A minibinder against a Micromonospora GNAT protein

The surface covered by the binder is a stretch of β-sheet with neighbouring loops and helical segments, where arginines and histidines lie among a few hydrophobic side chains. It belongs to a predicted GNAT-superfamily acetyltransferase from Micromonospora. The binder has 65 residues and presents two helices joined by a loop.

Target sequence, possibly one domain of the protein: MSSEEQALVAEELIDSVERGRFELYRDGELVGWLYYTHLKPNRYALRHTEVESSHQHQGVAGAMVRRVFDEIRAREGTITAICPFVVEFLSRTTTYADLIDARHPGYSDRAAAESAQAKTGG

Starting binder: SEEKKKKLKELKKEIGFAIELAKEIITVQIKHIKRQIKKGIPVSKYDIKFLIRMIKQLIRLLKLQ

Modelled complex:
Amino acid sequence: MSSEEQALVAEELIDSVERGRFELYRDGELVGWLYYTHLKPNRYALRHTEVESSHQHQGVAGAMVRRVFDEIRAREGTITAICPFVVEFLSRTTTYADLIDARHPGYSDRAAAESAQAKTGG
Amino acid sequence: SEEKKKKLKELKKEIGFAIELAKEIITVQIKHIKRQIKKGIPVSKYDIKFLIRMIKQLIRLLKLQ
Repeated sequence: MSSEEQALVAEELIDSVERGRFELYRDGELVGWLYYTHLKPNRYALRHTEVESSHQHQGVAGAMVRRVFDEIRAREGTITAICPFVVEFLSRTTTYADLIDARHPGYSDRAAAESAQAKTGG
Repeated sequence: SEEKKKKLKELKKEIGFAIELAKEIITVQIKHIKRQIKKGIPVSKYDIKFLIRMIKQLIRLLKLQ
């Protein structure tokens, strides 16, 4: 099935510019969101991923990240990987390696990303 | 020594680059938060935490100047 067919079935990614986050909906329900900061030149610092508690262990985070990467590619943008989940996702595949910003790639190791988040009181 | 001089020059360039990046992020994040307040959209704690993190980083970098 194409990604357009999957979007028509149940799953939709929405860019909430006002909230500074991508939002994943399944059957009209908000199931996950990913906070970003949009920087020059057309660079997306992907900072924090959440999954609605009742939808955990259902592949939401992975599905959302793939759709976010596809969208950033369509926007001809790049990614700075800050969120530990995004860092881990990128470490397991080369499919989206071309999106990683050459100058500001972010973390390449999940443990480093997790340690950096802990230092900010989180 | 020549090696230490070269390493110091490289470090100063990296610090300068990091300062300009931190300034850009802080500026963008402040504009984002101000826009949310103007529109009555609740400001996320994750946007506040990220702004604070970047301000702390900028202060650390400025102390290395």

Every structure and every effect on binding described here is computed, not measured. Each variant mutates the binder and is compared with the baseline, the best design up to that point.

With Phe17→His/Tyr46→Glu, the modelled interface improves. Tyr46, in the second helix, lay against the target's Tyr35 and His48 and hydrogen-bonded to its Arg47 and Glu50. Glutamate keeps the packing and replaces those bonds with a salt bridge to Arg47. In the first helix, His17 lacks the phenylalanine's steady contact with the target's Arg103, while the binder's Ser44 loses a hydrogen bond to Tyr35. The new charge pair may outweigh these losses, though neither mutation is tested alone. This variant becomes the baseline.

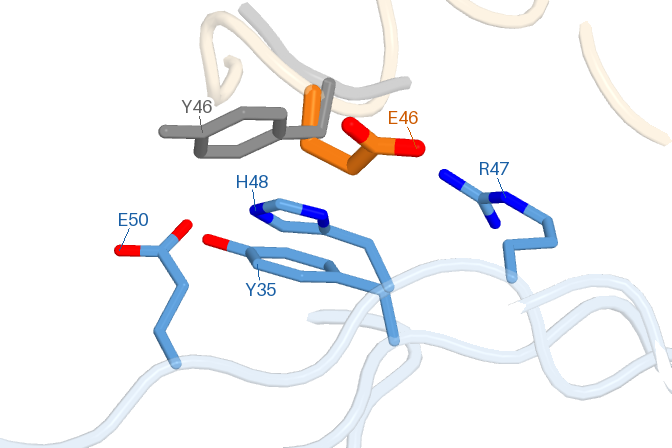
Tyr46→Glu beside target Tyr35, Arg47, His48 and Glu50, with the old side chain gray, the new one orange and target residues blue. These views use one predicted model apiece and draw its polar contacts as dashes; the text follows the consensus of the predictions, so the two can differ.

Val28→Leu/Gln57→Thr underperforms severely in silico, and no reliable binding mode emerges. Val28, in the first helix, rests on the target's Leu39, whereas Gln57 has no lasting contact. The longer leucine may not fit where valine does.

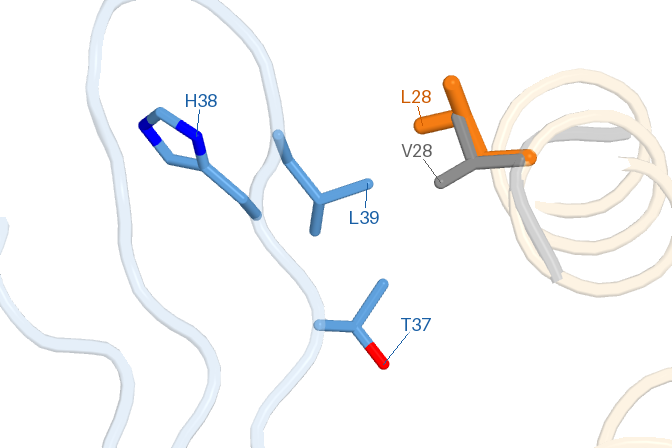
Val28→Leu, overlaid on the baseline pose, with target Thr37, His38 and Leu39.

Predicted affinity decreases sharply for Leu21→Tyr/Ser44→Met/Phe50→Glu, which cannot be placed with confidence. The original residues lean on the target's His104, Tyr35 and Arg47, respectively. Enlarging two and stripping the ring from the third could disturb packing across the site.

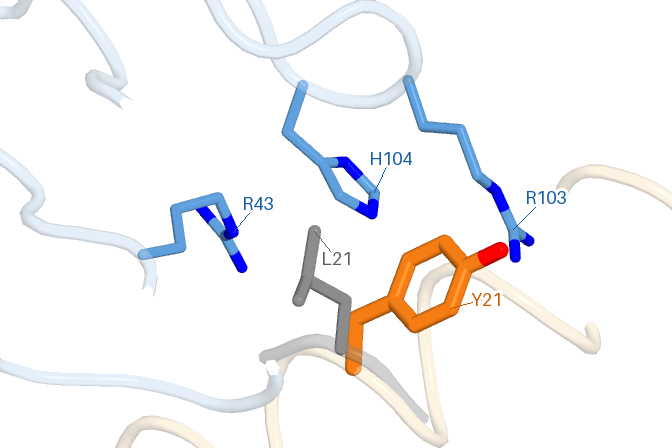
Leu21→Tyr, overlaid on the baseline pose, with target Arg43, Arg103 and His104.

Asp47→Trp/Ile52→Asn makes the modelled interface deteriorate greatly, leaving the pose uncertain. The binder's Asp47 forms a salt bridge with the target's Arg47, which neutral tryptophan cannot supply. Ile52 has no steady target contact, but a polar replacement might weaken the binder's own core.

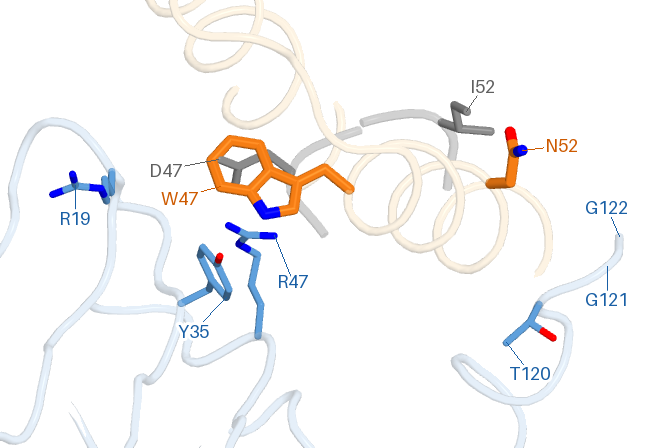
Asp47→Trp/Ile52→Asn, with target residues including Arg19, Tyr35 and Arg47.

With Ala18→Ser/Leu21→Asp/Met54→Lys, predicted affinity increases. Asp21, in the first helix, preserves the leucine's contact with the target's His104 and adds a salt bridge to its Arg43. Positions 18 and 54 make no steady contact before or after, so the aspartate is the likeliest contributor, though it is not isolated. The binder's Glu46 loses its salt bridge, so that pairing appears dispensable. All three mutations join the baseline, in which His17 now lies against the target's Arg103.

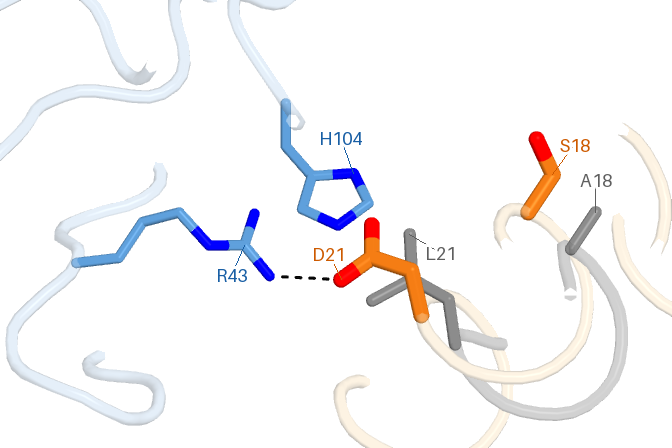
Leu21→Asp and Ala18→Ser, with target Arg43 and His104.

In silico, His17→Arg/Ser44→Tyr/Arg53→Glu underperforms by a wide margin. Arg17 still touches the target's Arg103, bringing like charges together. Tyr44, in the loop, keeps contact with the target's Tyr35 and adds packing and a hydrogen bond at its Arg19. In the second helix, Arg53 spanned the target's Gln117 and Thr120, but glutamate reaches only Thr120. Repulsion and lost reach may both outweigh the additions.

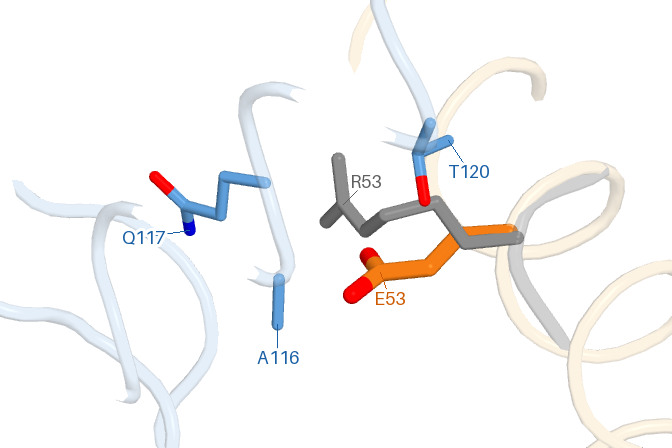
Arg53→Glu with target Ala116, Gln117 and Thr120.

The modelled interface deteriorates markedly with Gln29→Glu/Ser44→Leu. Glu29, in the first helix, retains the hydrogen bond to the target's Thr37, packs against it and gains a salt bridge to its Arg47. Leu44 touches the target's Tyr35, as serine did. These contacts do not explain the decline.

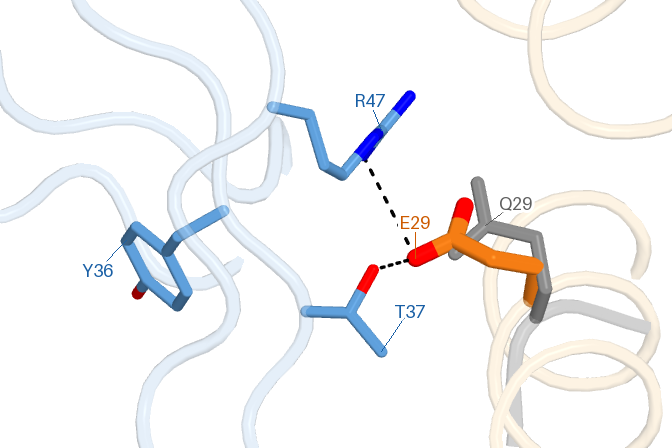
Gln29→Glu with target Tyr36, Thr37 and Arg47.

Asp21→Ser/Glu24→Asp/Asp47→Lys brings a large decrease in predicted affinity and no credible pose. It removes the carboxylates paired with the target's Arg43 and Arg47, putting a positive charge in place of the latter. It also shortens Glu24, which lies along the target's Leu39 and hydrogen-bonds to the backbone of its Lys40.

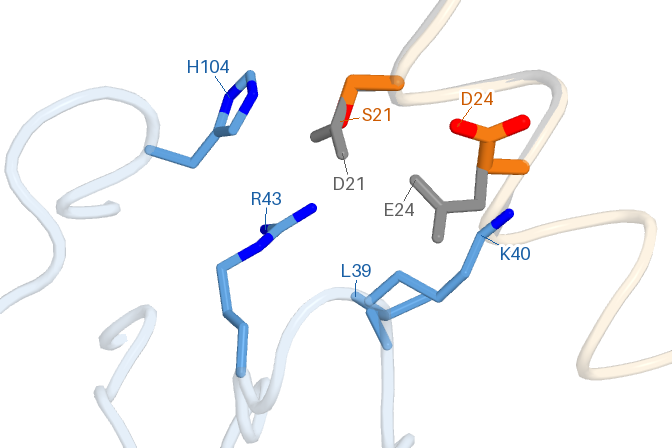
Asp21→Ser/Glu24→Asp, overlaid on the baseline pose, with target Leu39, Lys40, Arg43 and His104.

Val28→Ala/Phe50→Met/Lys56→Gly heavily underperforms the baseline in silico. Alanine only grazes the target's Thr37 and Leu39, where valine sat firmly. Methionine keeps the phenylalanine's contact with the target's Arg47 but misses its Ile82, and glycine gives up a faint touch on its Thr120. The binder's Glu24 and His32 also lose packing. A new salt bridge from its Glu20 to the target's Arg103 apparently cannot compensate for the looser fit.

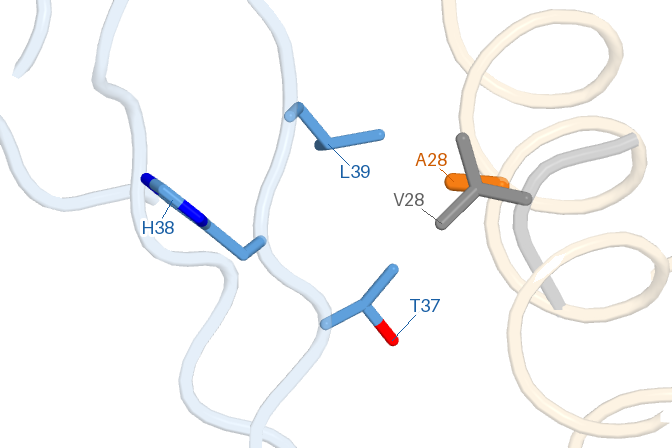
Val28→Ala with target Thr37, His38 and Leu39.

For Ile25→Gln/Gln29→Tyr/Asp47→Gln, the modelled interface deteriorates so far that the binder has no dependable position. Ile25 offered a hydrophobic partner to the target's Leu39, Gln29 bonded to its Thr37, and Asp47 paired with its Arg47. Added polarity, added bulk or lost charge could each be responsible.

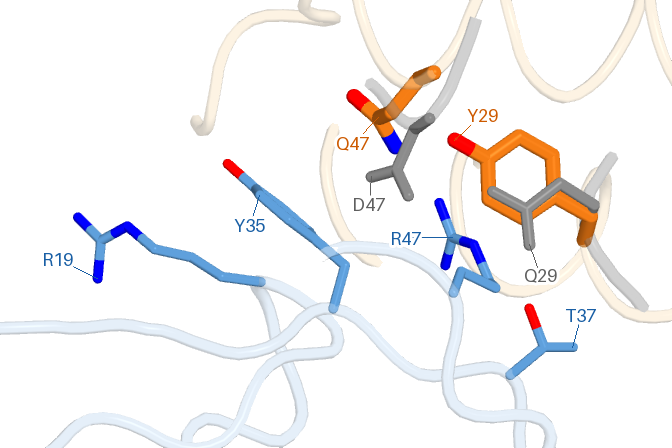
Asp47→Gln/Gln29→Tyr, overlaid on the baseline pose, with target Arg19, Tyr35, Thr37 and Arg47.

Predicted affinity decreases steeply with Ile25→Ala/Gln36→Leu/Arg53→Ser. Alanine still meets the target's Leu39, but leucine cannot reproduce the hydrogen bond from Gln36, late in the first helix, to the backbone of the target's Glu18. Serine loses the target's Gln117 and scarcely reaches its Thr120. Both edges of the site seem to loosen.

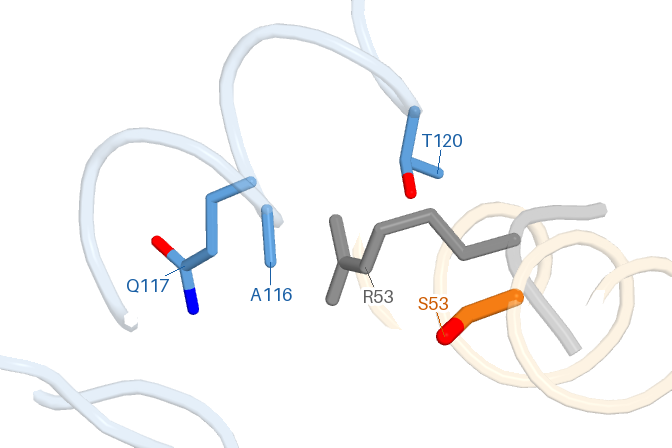
Arg53→Ser with target Ala116, Gln117 and Thr120.

Ala22→Leu/His32→Phe leaves predicted affinity essentially unchanged. Position 22 remains without a steady contact. His32 rested on the target's Arg19, and phenylalanine extends this to its Glu18 and Gly20. Elsewhere, the binder's Ile15 and Glu46 gain backbone hydrogen bonds to the target's Tyr107 and Arg47, and its His17 meets the target's Ile82. The extra contacts bring no clear advantage, and the baseline stays.

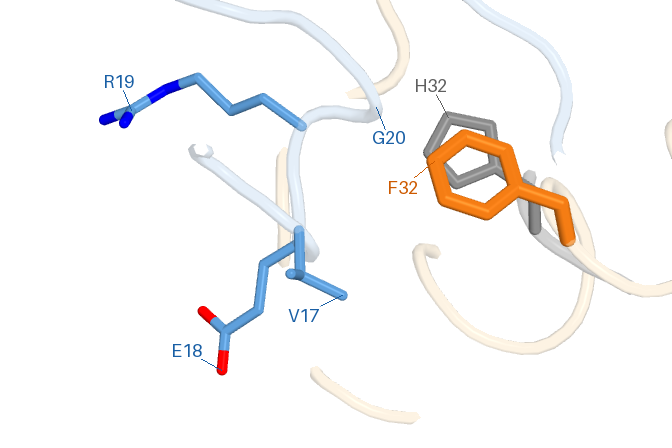
His32→Phe with target Val17, Glu18, Arg19 and Gly20.

Asp21→Ile/Glu24→Ala underperforms drastically in silico, with no trustworthy pose. Neither replacement can keep the polar links to the target's Arg43 and Lys40 backbone. Since earlier designs dock with leucine at position 21, the loss of Glu24 or isoleucine's branched shape may matter more than the missing salt bridge.

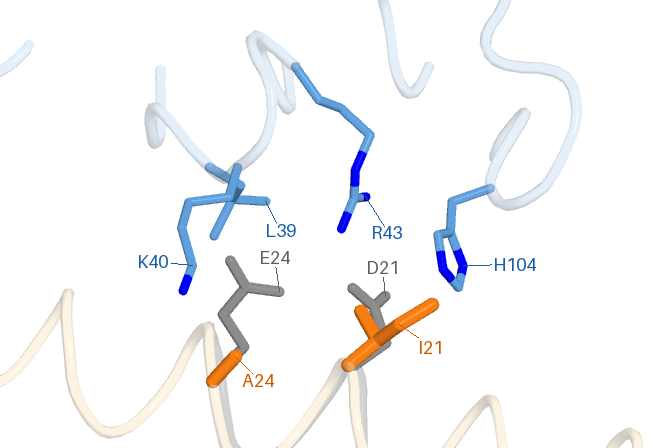
Asp21→Ile/Glu24→Ala, overlaid on the baseline pose, with target Leu39, Lys40, Arg43 and His104.

Glu24→Phe/Ile41→Leu causes a major deterioration of the modelled interface, and docking becomes unreliable. Phenylalanine might cover the target's Leu39 but cannot accept a hydrogen bond from its Lys40 backbone. The milder mutation reshapes a loop residue that rests on the target's Glu18.

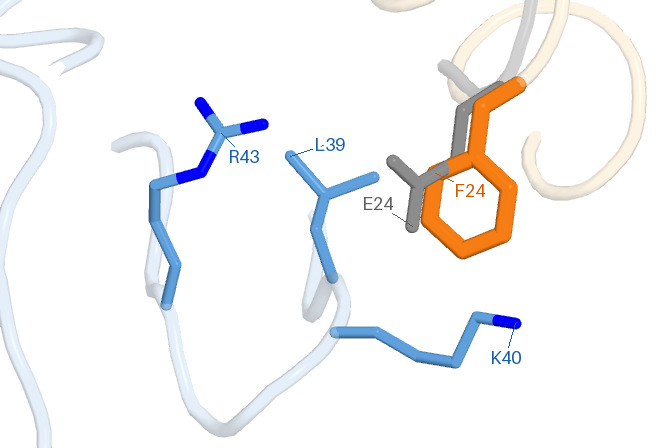
Glu24→Phe, overlaid on the baseline pose, with target Leu39, Lys40 and Arg43.

With Asp21→Leu/Val28→Leu/His32→Tyr, predicted affinity decreases greatly and no convincing complex forms. The variant gives up the salt bridge to the target's Arg43 and enlarges the residues facing its Thr37, Leu39 and Arg19. Earlier designs accommodate Leu21 and Phe32, so suspicion falls on Leu28, again accompanied by a lost pose.

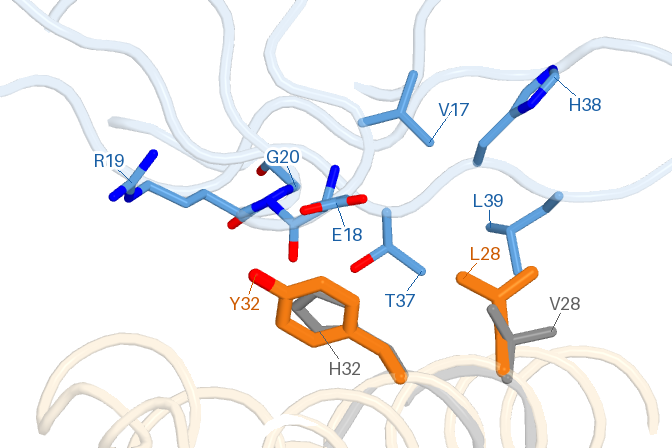
Val28→Leu/His32→Tyr, overlaid on the baseline pose, with target residues including Arg19, Thr37 and Leu39.

The modelled interface deteriorates substantially under Gln29→Leu/Arg53→Ser, and the binder shifts. Leucine forfeits the hydrogen bond to the target's Thr37 and merely brushes its Arg47. Serine again retains just a trace of contact with the target's Thr120. Losing two separate supports plausibly lets the binder slide.

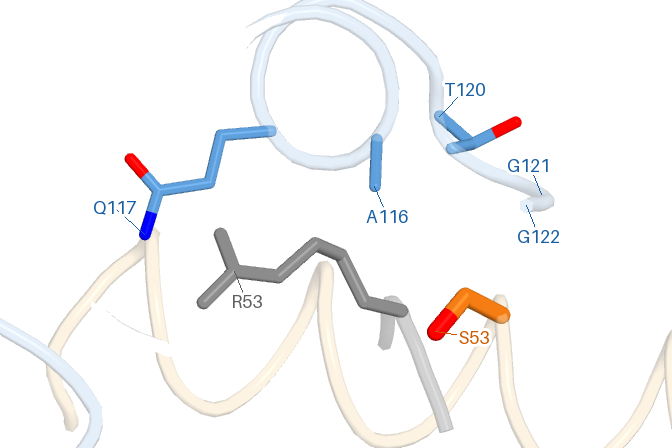
Arg53→Ser with target residues including Ala116, Gln117 and Thr120.

Lys39→Asn/Asp47→Met/Arg53→Leu underperforms badly in silico, without a well-defined pose. Neutral residues cannot maintain the salt bridges from Lys39 to the target's Glu18 and from Asp47 to its Arg47. Leucine also has less reach than arginine toward the target's Gln117 and Thr120.

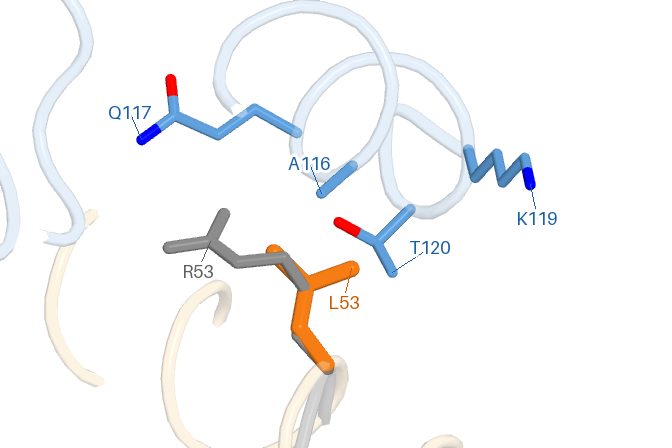
Arg53→Leu, overlaid on the baseline pose, with target Ala116, Gln117, Lys119 and Thr120.

His17→Tyr/Val28→Asn/Glu46→Trp sharply decreases predicted affinity and leaves the placement unresolved. Larger rings replace the residues facing the target's Arg103 and its Tyr35 and His48. The starting design docks with aromatics at both positions, so polar asparagine at the valine's seat on the target's Thr37 and Leu39 is a plausible cause, although tryptophan's bulk may contribute.

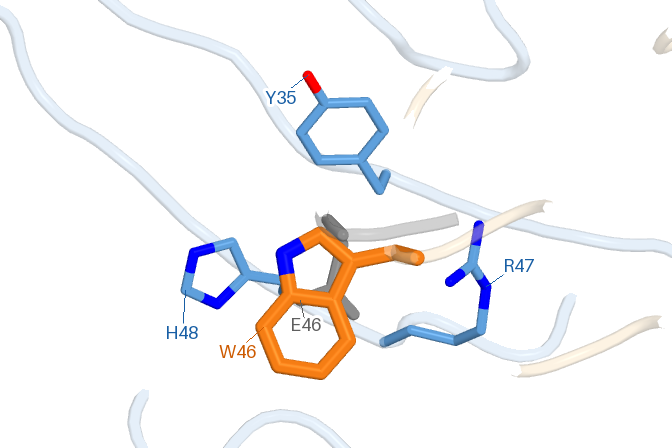
Glu46→Trp with target Tyr35, Arg47 and His48.

The best design overall carries Phe17→His/Ala18→Ser/Leu21→Asp/Tyr46→Glu/Met54→Lys. It far outperforms the starting binder in silico, and its interface is predicted with confidence.

Final binder: SEEKKKKLKELKKEIGHSIEDAKEIITVQIKHIKRQIKKGIPVSKEDIKFLIRKIKQLIRLLKLQ

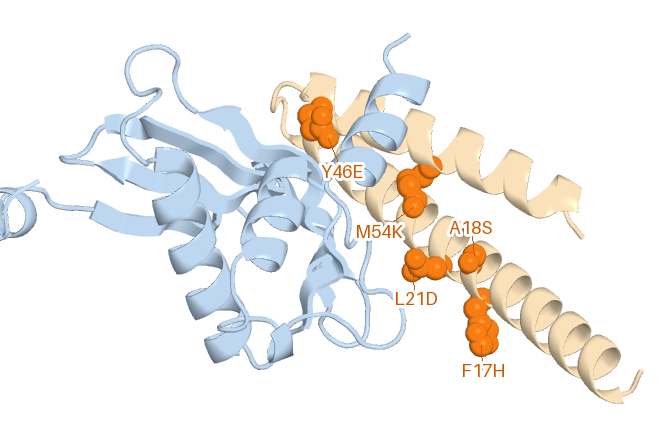
The final complex, with the target pale blue, the binder pale orange and side chains that differ from the start as orange spheres.

The predictions favor a binder that meets this target's arginines with well-placed acids: Asp21 for its Arg43 and Asp47 for its Arg47. Between them, they favor compact hydrophobic packing, with the binder's Ile25 and Val28 on the target's Leu39 and its Phe50 reaching the target's Ile82. The binder's Glu24, Gln29 and Gln36 supply hydrogen bonds to the target's Lys40 backbone, Thr37 and Glu18 backbone, respectively. At the edges, the preferred design pairs Lys39 with the target's Glu18, lays the long Arg53 across its Gln117 and Thr120, and sets Glu46 against its Tyr35 and His48. Binder position 32 accepts either histidine or phenylalanine.

Because mutations come in groups, individual preferences remain inferences. The predictions argue against changing the size or polarity of the binder's Val28, removing the charge of Asp47, replacing Glu24, shortening Arg53 or enlarging Ser44. They also caution against trading established packing for extra contacts, since even a new salt bridge can accompany a much poorer modelled interface.